Scientist: The target is a DUF4176 domain-containing protein from Bacillus: MGQNLELELLPIGSVIMFKDWEHPLMVYGRKQMDSETKRTWDYVCCYFPHGNISSEYNFFLNHEDISSVLHLGFINEAELEFQKLFKKEVEEKR

The starting binder is a nanobody, numbered sequentially like the target: QVQLVESGGGLVQAGGSLRLSCAASGSIFSVANLGWYRQAPGKQRELVAAINSGGRTNYADSVKGRFTISRDNAKNTVYLQMNSLKPGDTAVYYCNLRALKRRSPVDYWGQGTQVTVSS

This is the structural model for those sequences.
């Protein structure tokens, strides 16, 4: 029995490659504002497998910056429900 | 934030060997790209050898087959084994650590260690 899965953003815990950088990152936040640049980004990432070792190594990036997805994070009913909020946000203009 | 301390330089006769070490502080050594650069008097700093976080190496043509870069992530240390040394290898050798920070790579440098090869 398959489930029709439609994700607007990657789940928390997804492991990705950023542009041409050679070491993987992990998604641990979504739709976060970076107070330094005052921009909202699709993702906040940390080094994998190290995790969030300090605020100096928080990486703000958008989905288009991801060159590949090595692992998709855990998805349950709560995650699918949360994805609907991202879909509404994307469908709205600024 | 990251500090790099080189050791192992010195005076050696042509044909001899030296092993350089660079100890790094901080928590990001294992995710970083490491390298050795050198600068001779009156010349620009040039890459000698590099090793990425996955262990893939890259060498300048002038040192291939004579120099070997390696890393020990447990000791936060990168090495340069220099064999069959020539007077032209005389230079200050610098350790480099390159890591992603925010959205861009950042380089950290040691203060350098002198290598002098006498003929």
């Amino acid at each position: 029995m398959g489930q029709n899965l439609e994700l607007e953003l990657l789940p928390i815990g997804s492991v990705i490659m950023f542009k041409d950088w050679e070491h993987p990152l992990m998604v641990y936040g979504r739709k976060q504002m970076d107070s330094e640049t005052k921009r909202t980004w699709d993702y906040v990432c940390c080094y994998f497998p190290h995790g969030n070792i300090s605020s100096e190594y928080n990486f703000f990036l958008n989905h288009e910056d991801i060159s590949s997805v090595l692992h998709l994070g855990f998805i349950n009913e709560a995650e699918l429900e949360f994805q609907k909020l991202f879909k509404k946000e994307v469908e709205e203009k600024r | 934030q990251v500090q790099l301390v080189e050791s192992g330089g010195g005076l050696v006769q042509a044909g001899g060997s030296l092993r350089l070490s660079c100890a790094a502080s901080g928590s990001i050594f294992s995710v970083a790209n490491l390298g050795w650069y050198r600068q001779a008097p009156g010349k620009q700093r040039e890459l000698v050898a590099a090793i990425n976080s996955g262990g893939r190496t890259n060498y300048a043509d002038s040192v291939k087959g004579r120099f070997t870069i390696s890393r020990d992530n447990a000791k936060n240390t990168v090495y340069l084994q220099m064999n069959s040394l020539k007077p032209g290898d005389t230079a200050v050798y610098y350790c480099n650590l390159r890591a992603l920070k925010r959205r861009s790579p950042v380089d950290y440098w040691g203060q350098g260690t002198q290598v002098t090869v006498s003929s």

Colleague: Every structure and binding outcome here is a prediction from a modelled interface, not a measurement.

Scientist: How does S27W/N52T/P105R alter the way the binder recognises the target?

Colleague: Predicted recognition improves, and this mutant becomes the template. In CDR1, S27 only grazes the target's I53, whereas tryptophan spreads across Y47, H50, I53 and Y57, a largely aromatic patch suited to a broad ring. In CDR2, T52 keeps the hydrogen bond to target E22 and adds close contact. In CDR3, R105 trades proline's contact with target W21 for a salt bridge to D20. Any of these could contribute.

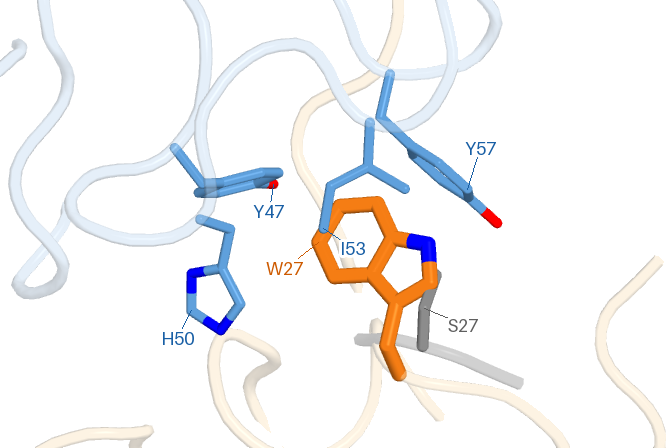
S27W beside target Y47, H50, I53 and Y57, with the old side chain gray, the new one orange and target residues blue. In every panel, a dashed line is a polar contact in that particular model; the discussion ignores those that don't recur across predictions.

Scientist: Is S53N/R98Y likely to strengthen binding?

Colleague: No, it probably weakens it, so the template stays. N53 gains a hydrogen bond to target H23, and Y98 rests against target W21 as arginine does. Elsewhere, though, the binder's I28, N33 and L100 lose contact with the target's Y47, W21 and L25, respectively, which may outweigh the new polar contacts.

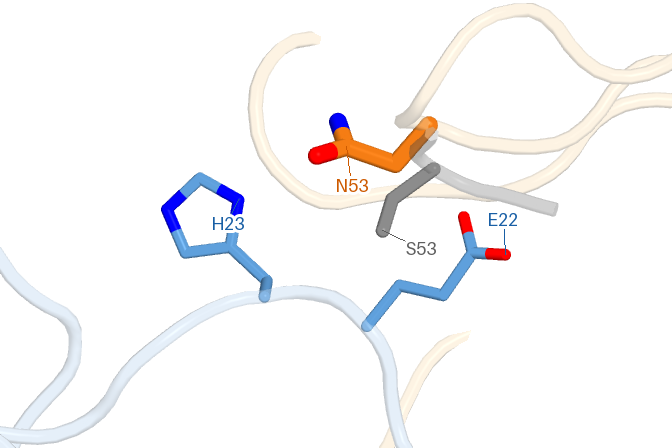
S53N near target E22 and H23.

Scientist: Is R98E/R103V a stronger or weaker binder than the template?

Colleague: Stronger, by prediction, and it becomes the new template. E98 still touches target W21, and the binder's R105 now does too. V103 gives up a salt bridge to target D34 but stays against W41 and F60. A compact hydrophobic side chain plausibly suits those rings, though either replacement could drive the gain.

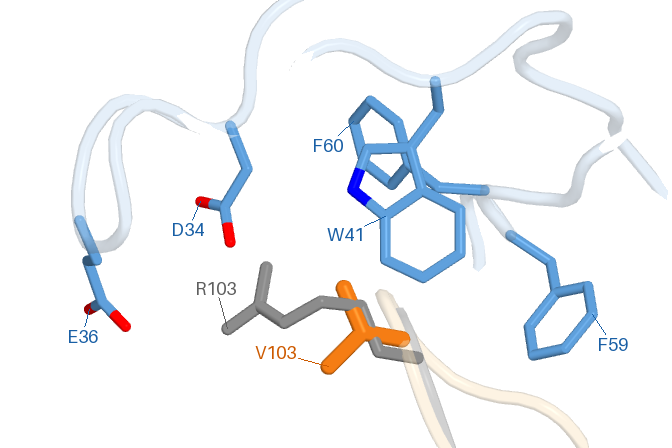
R103V among target D34, E36, W41, F59 and F60.

Scientist: What does I28F/L100R do to recognition?

Colleague: It is predicted to worsen sharply. The template's L100 nestles among target F18, W21, L25 and F59, with its backbone hydrogen-bonded to Y47. Arginine retains only the W21 contact, and its charge seems ill suited to that hydrophobic pocket. F28 reaches more of the target's aromatic patch than isoleucine, but the binder's W27 loses most of its hold there.

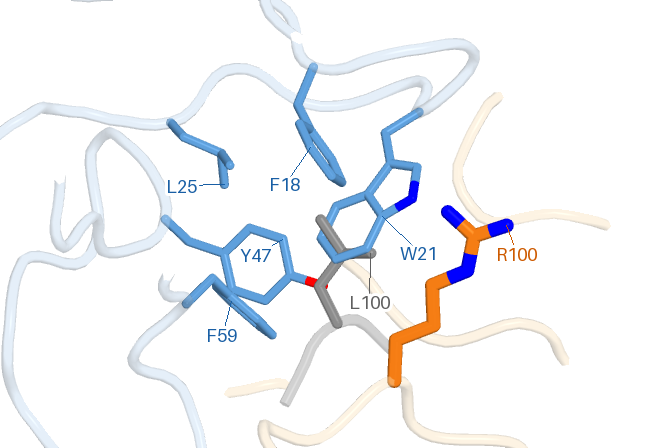
L100R with target F18, W21, L25, Y47 and F59.

Scientist: Would G54K/V103N be likely to strengthen binding?

Colleague: No, it probably weakens it greatly. K54 touches target E22 but loses glycine's backbone hydrogen bond to it. N103 exchanges contact with the target's W41 and F60 side chains for a hydrogen bond to the F60 backbone. The binder's R102 also loses its backbone pairing with target N58 and F60, suggesting that CDR3 sits less securely.

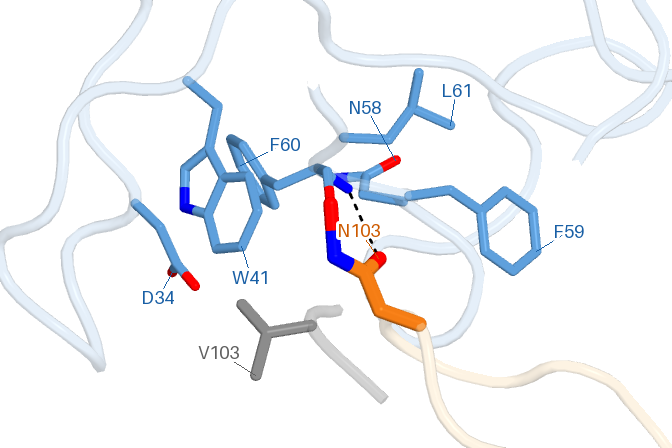
V103N near target D34, W41, N58, F59, F60 and L61.

Scientist: Does S30G/A99I come out stronger or weaker?

Colleague: Stronger in the model, so both replacements join the template. A99 only brushes the target, while the longer isoleucine settles against its Y57 ring. Position 30 makes little contact as either serine or glycine. The added hydrophobic contact is a plausible explanation, even though the binder's K101 loses Y57 and its L100 loses L25.

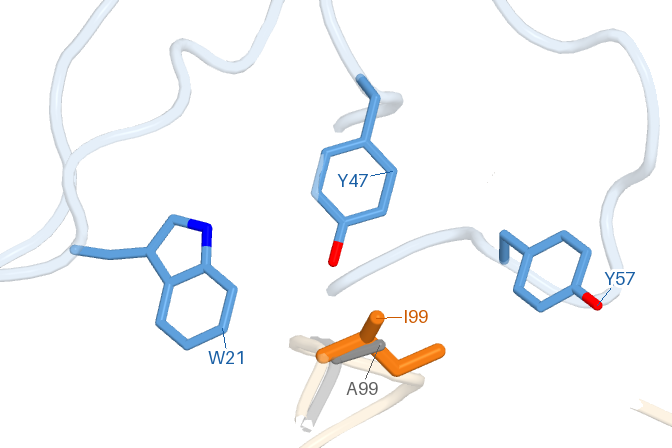
A99I beside target W21, Y47 and Y57.

Scientist: How does G30L/V103A change recognition?

Colleague: Predicted recognition worsens. L30 adds bulk yet only skims target H23 and H50. A103 still touches target W41 but no longer reaches F60, so alanine may be too small to span both rings as valine does.

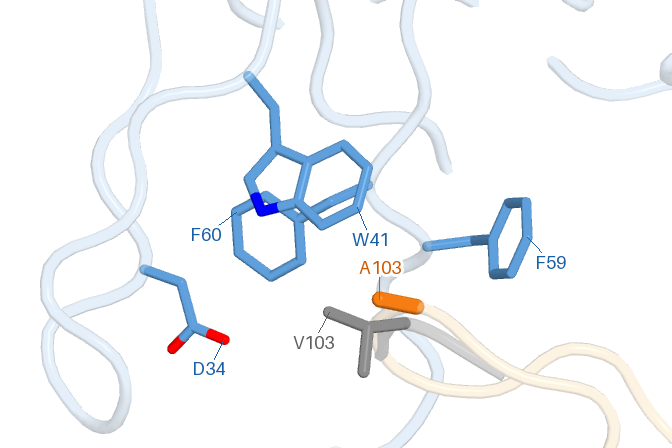
V103A with target D34, W41, F59 and F60.

Scientist: Is I28M/L100F likely to tighten binding?

Colleague: No, it is expected to be much weaker. F100 keeps the backbone bond to target Y47 and contact with W21, but loses F18 and F59. Hydrophobicity alone seems insufficient, perhaps because a rigid ring fits this pocket poorly. M28 adds contact with target H50, while the binder's W27 loses Y47, H50 and I53. Like F28, it may crowd the tryptophan.

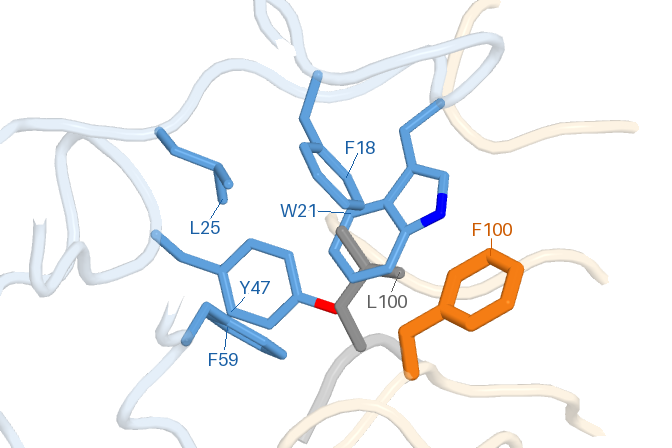
L100F among target F18, W21, L25, Y47 and F59.

Scientist: Is W27S/G54S stronger or weaker than the template?

Colleague: Weaker, the model predicts. Serine at 27 leaves only glancing contacts where tryptophan covers the target's aromatic patch, and the binder's I28 loses target Y47. S54 still hydrogen-bonds to target E22, so the uncovered patch looks like the likelier cause.

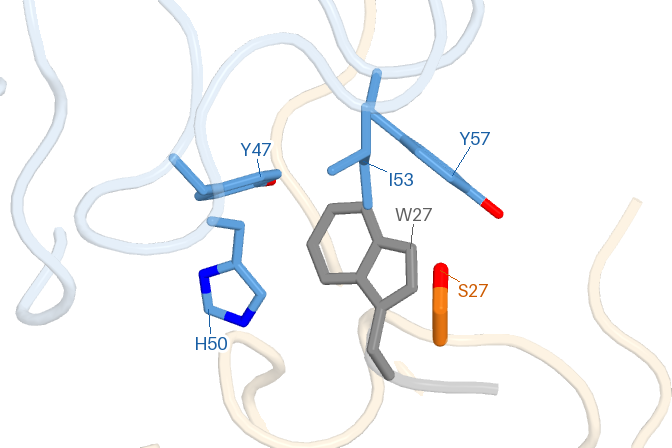
W27S beside target Y47, H50, I53 and Y57.

Scientist: How is recognition affected by L100R/R102K/R105F?

Colleague: It is predicted to be far poorer, and the model cannot place the binder reliably, so there are no new contacts to interpret. The mutant alters the leucine in the pocket, the arginine bridging target D34 and E36, and the arginine paired with target D20. Their separate effects cannot be told apart.

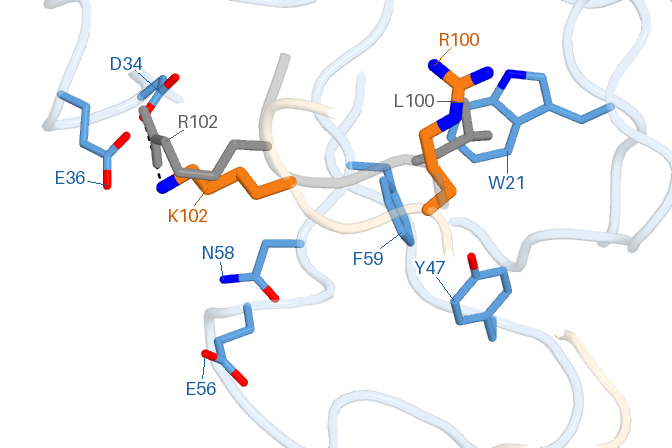
R102K and L100R with target W21, D34, E36, Y47, E56, N58 and F59.

Scientist: Is I99P/R105P likely to strengthen binding?

Colleague: No, it probably weakens it severely, and again no dependable binding arrangement emerges. In the template, I99 meets target Y57, while R105 engages D20 and W21. Proline cannot form that salt bridge, and it restricts the backbone. The starting binder accommodates P105, so I suspect P99, or the combination, distorts CDR3.

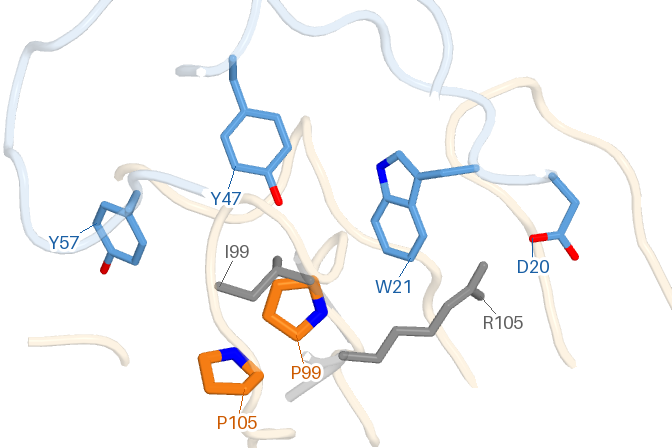
I99P and R105P laid onto the template's pose, near target D20, W21, Y47 and Y57.

Scientist: Does G30S/I99V/R105I make a stronger or weaker binder?

Colleague: A weaker one, as computed. S30 hardly engages the target. Valine, a carbon shorter than isoleucine, falls short of firm contact with target Y57, although the binder's K101 regains it. I105 keeps target W21 but loses the D20 salt bridge. Reach at 99 and charge at 105 may both matter.

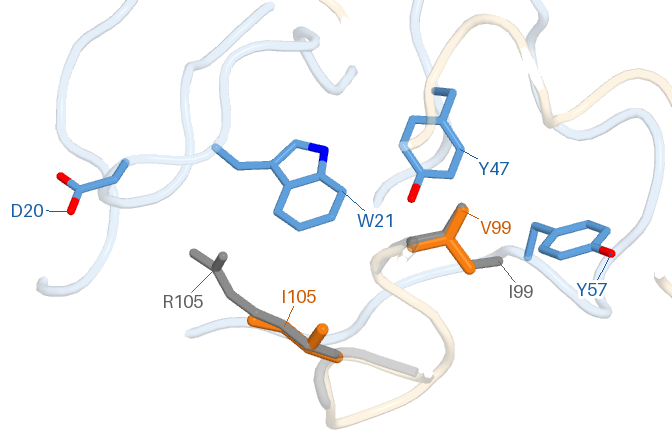
I99V and R105I near target D20, W21, Y47 and Y57.

Scientist: How does V31W/R56H alter recognition?

Colleague: Modelled recognition worsens greatly. W31 keeps valine's contacts with target H23 and Y47 and adds a hydrogen bond to H50, but the binder's W27 loses Y47. In CDR2, H56 forms a hydrogen bond with target E22 where arginine makes a salt bridge. Crowding in CDR1 and the lost charge pairing are both candidates.

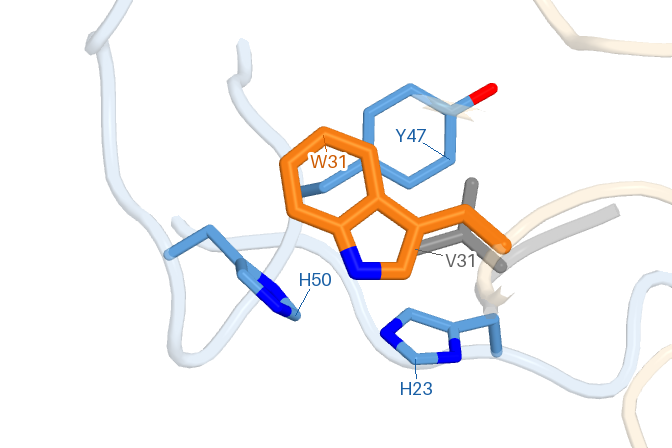
V31W beside target H23, Y47 and H50.

Scientist: Might W27S/G54S/V103R strengthen binding?

Colleague: No, it is predicted to weaken it greatly. W27S/G54S alone shows a smaller drop, which points to an added cost from V103R. Arginine gains a salt bridge to target D65 and a hydrogen bond to the F60 backbone, but loses close contact with that side chain and approaches the positive K19. The binder's R102 also loses its backbone pairing. As with N103, polar bonds seem a poor substitute for valine's fit.

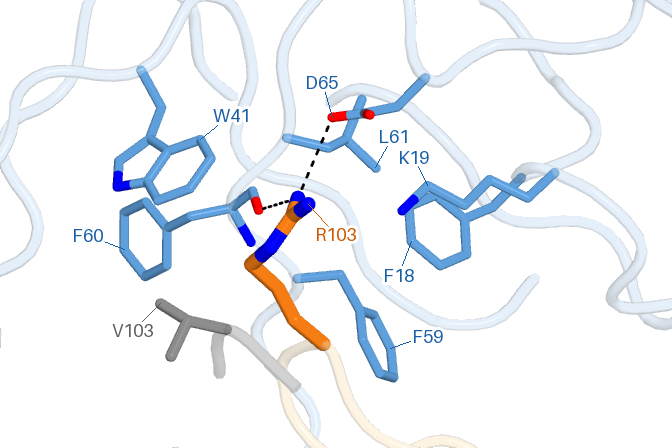
V103R among target F18, K19, W41, F59, F60, L61 and D65.

Scientist: Is S104Q/R105Y stronger or weaker than the template?

Colleague: Weaker, according to the prediction. Position 104 just brushes target F59 with either side chain. Y105 touches target F18 as well as W21, but gives up the D20 salt bridge. Extra aromatic contact apparently does not make up for the charge.

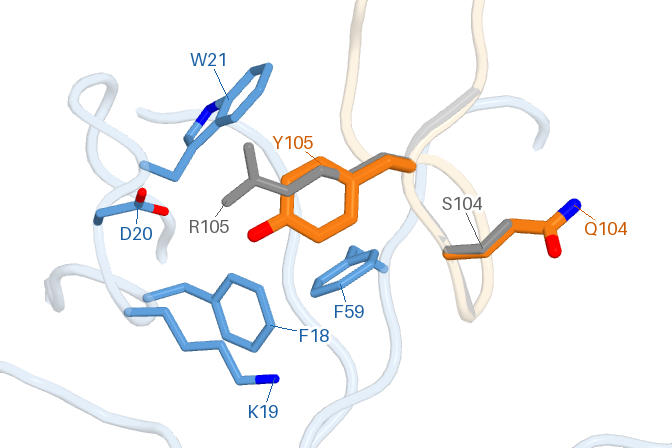
R105Y and S104Q near target F18, K19, D20, W21 and F59.

Scientist: What happens to recognition with V31E/R102K?

Colleague: It falls steeply in the model. K102 keeps the backbone pairing with target N58 and F60, but hydrogen-bonds to S55 and N58 instead of bridging D34 and E36. Arginine's longer reach and forked tip may be needed there. E31 gains hydrogen bonds to target H23 and H50, but brings a charge against Y47, which could also be costly.

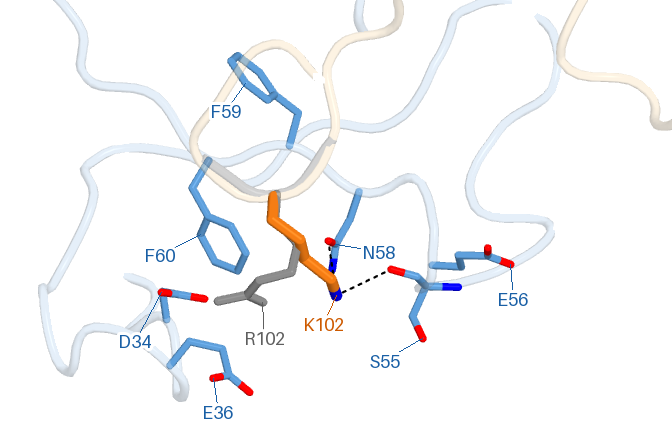
R102K with target D34, E36, S55, E56, N58, F59 and F60.

Scientist: Is L100M/R105I likely to improve binding?

Colleague: No, it probably weakens it. Flexible methionine keeps leucine's pocket contacts and also lies against target L25 and Y47. However, I105 loses the salt bridge to target D20, and the binder's R102 loses the one to E36. Those losses could explain the decline, so methionine itself may be tolerated.

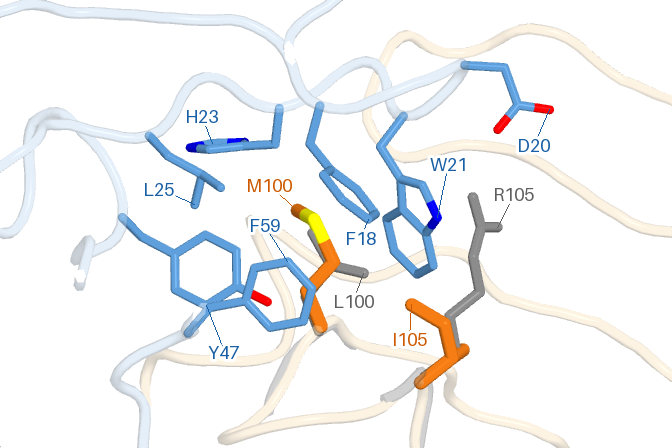
L100M and R105I among target F18, D20, W21, H23, L25, Y47 and F59.

Scientist: Is G30A/S53L a stronger or weaker binder?

Colleague: Much weaker, by prediction. A30, like glycine, scarcely meets target H23. L53 loses serine's hydrogen bond to the H23 backbone, instead leaning on target E22 and H23 and bonding to E22 through its own backbone. This polar spot may prefer a small side chain, but the contacts do not explain so large a drop.

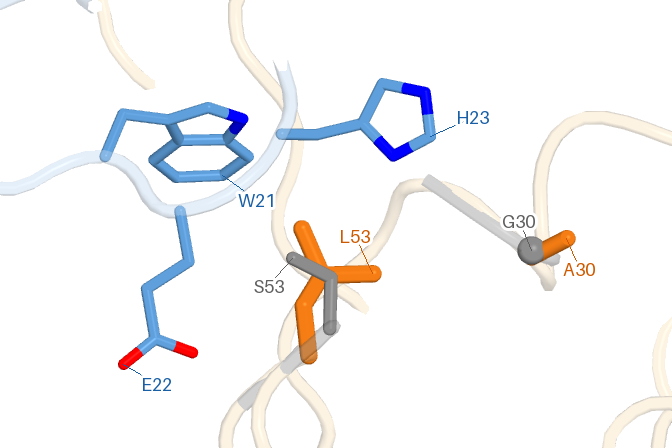
S53L and G30A near target W21, E22 and H23.

Scientist: Which design is best overall?

Colleague: The template carrying S27W/S30G/N52T/R98E/A99I/R103V/P105R, which has a confidently modelled interface and is predicted to bind far better than the start: QVQLVESGGGLVQAGGSLRLSCAASGWIFGVANLGWYRQAPGKQRELVAAITSGGRTNYADSVKGRFTISRDNAKNTVYLQMNSLKPGDTAVYYCNLEILKRVSRVDYWGQGTQVTVSS

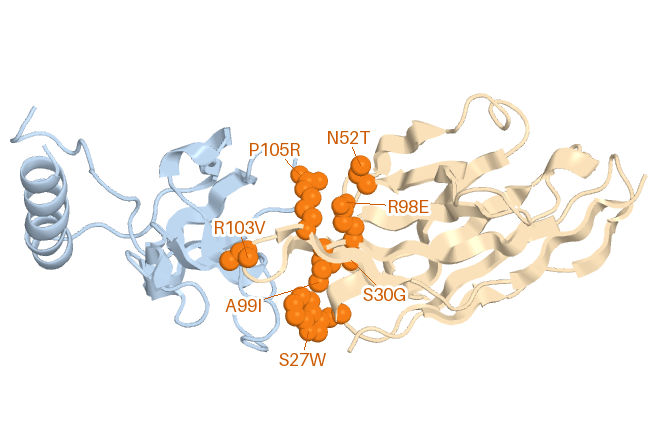
The final complex, with the target pale blue, the binder pale orange and side chains that differ from the start as orange spheres.

Scientist: So what does this target want from a binder?

Colleague: The predictions favor well-fitted hydrophobic side chains flanked by charge pairs. In CDR3, that means leucine at 100 in the target's F18, W21 and F59 pocket, isoleucine at 99 against Y57, and valine at 103 spanning W41 and F60. Arginine at 102 pairs with target D34 and E36 while its backbone bonds to N58 and F60. The binder's R105 pairs with target D20, and its K101 with E56.

In CDR1, they favor tryptophan at 27 over the target's Y47, H50, I53 and Y57, with modest aliphatic neighbours at 28 and 31 and glycine at 30. In CDR2, small residues at 52 to 54 hydrogen-bond to target E22 and H23, and the binder's R56 adds a salt bridge to E22.

Although most evidence comes from combined replacements, the predictions argue against charge or a ring at 100, polar residues at 103, proline at 99, bulk that crowds W27 or position 53, and trading away the arginine salt bridges at 56, 102 and 105.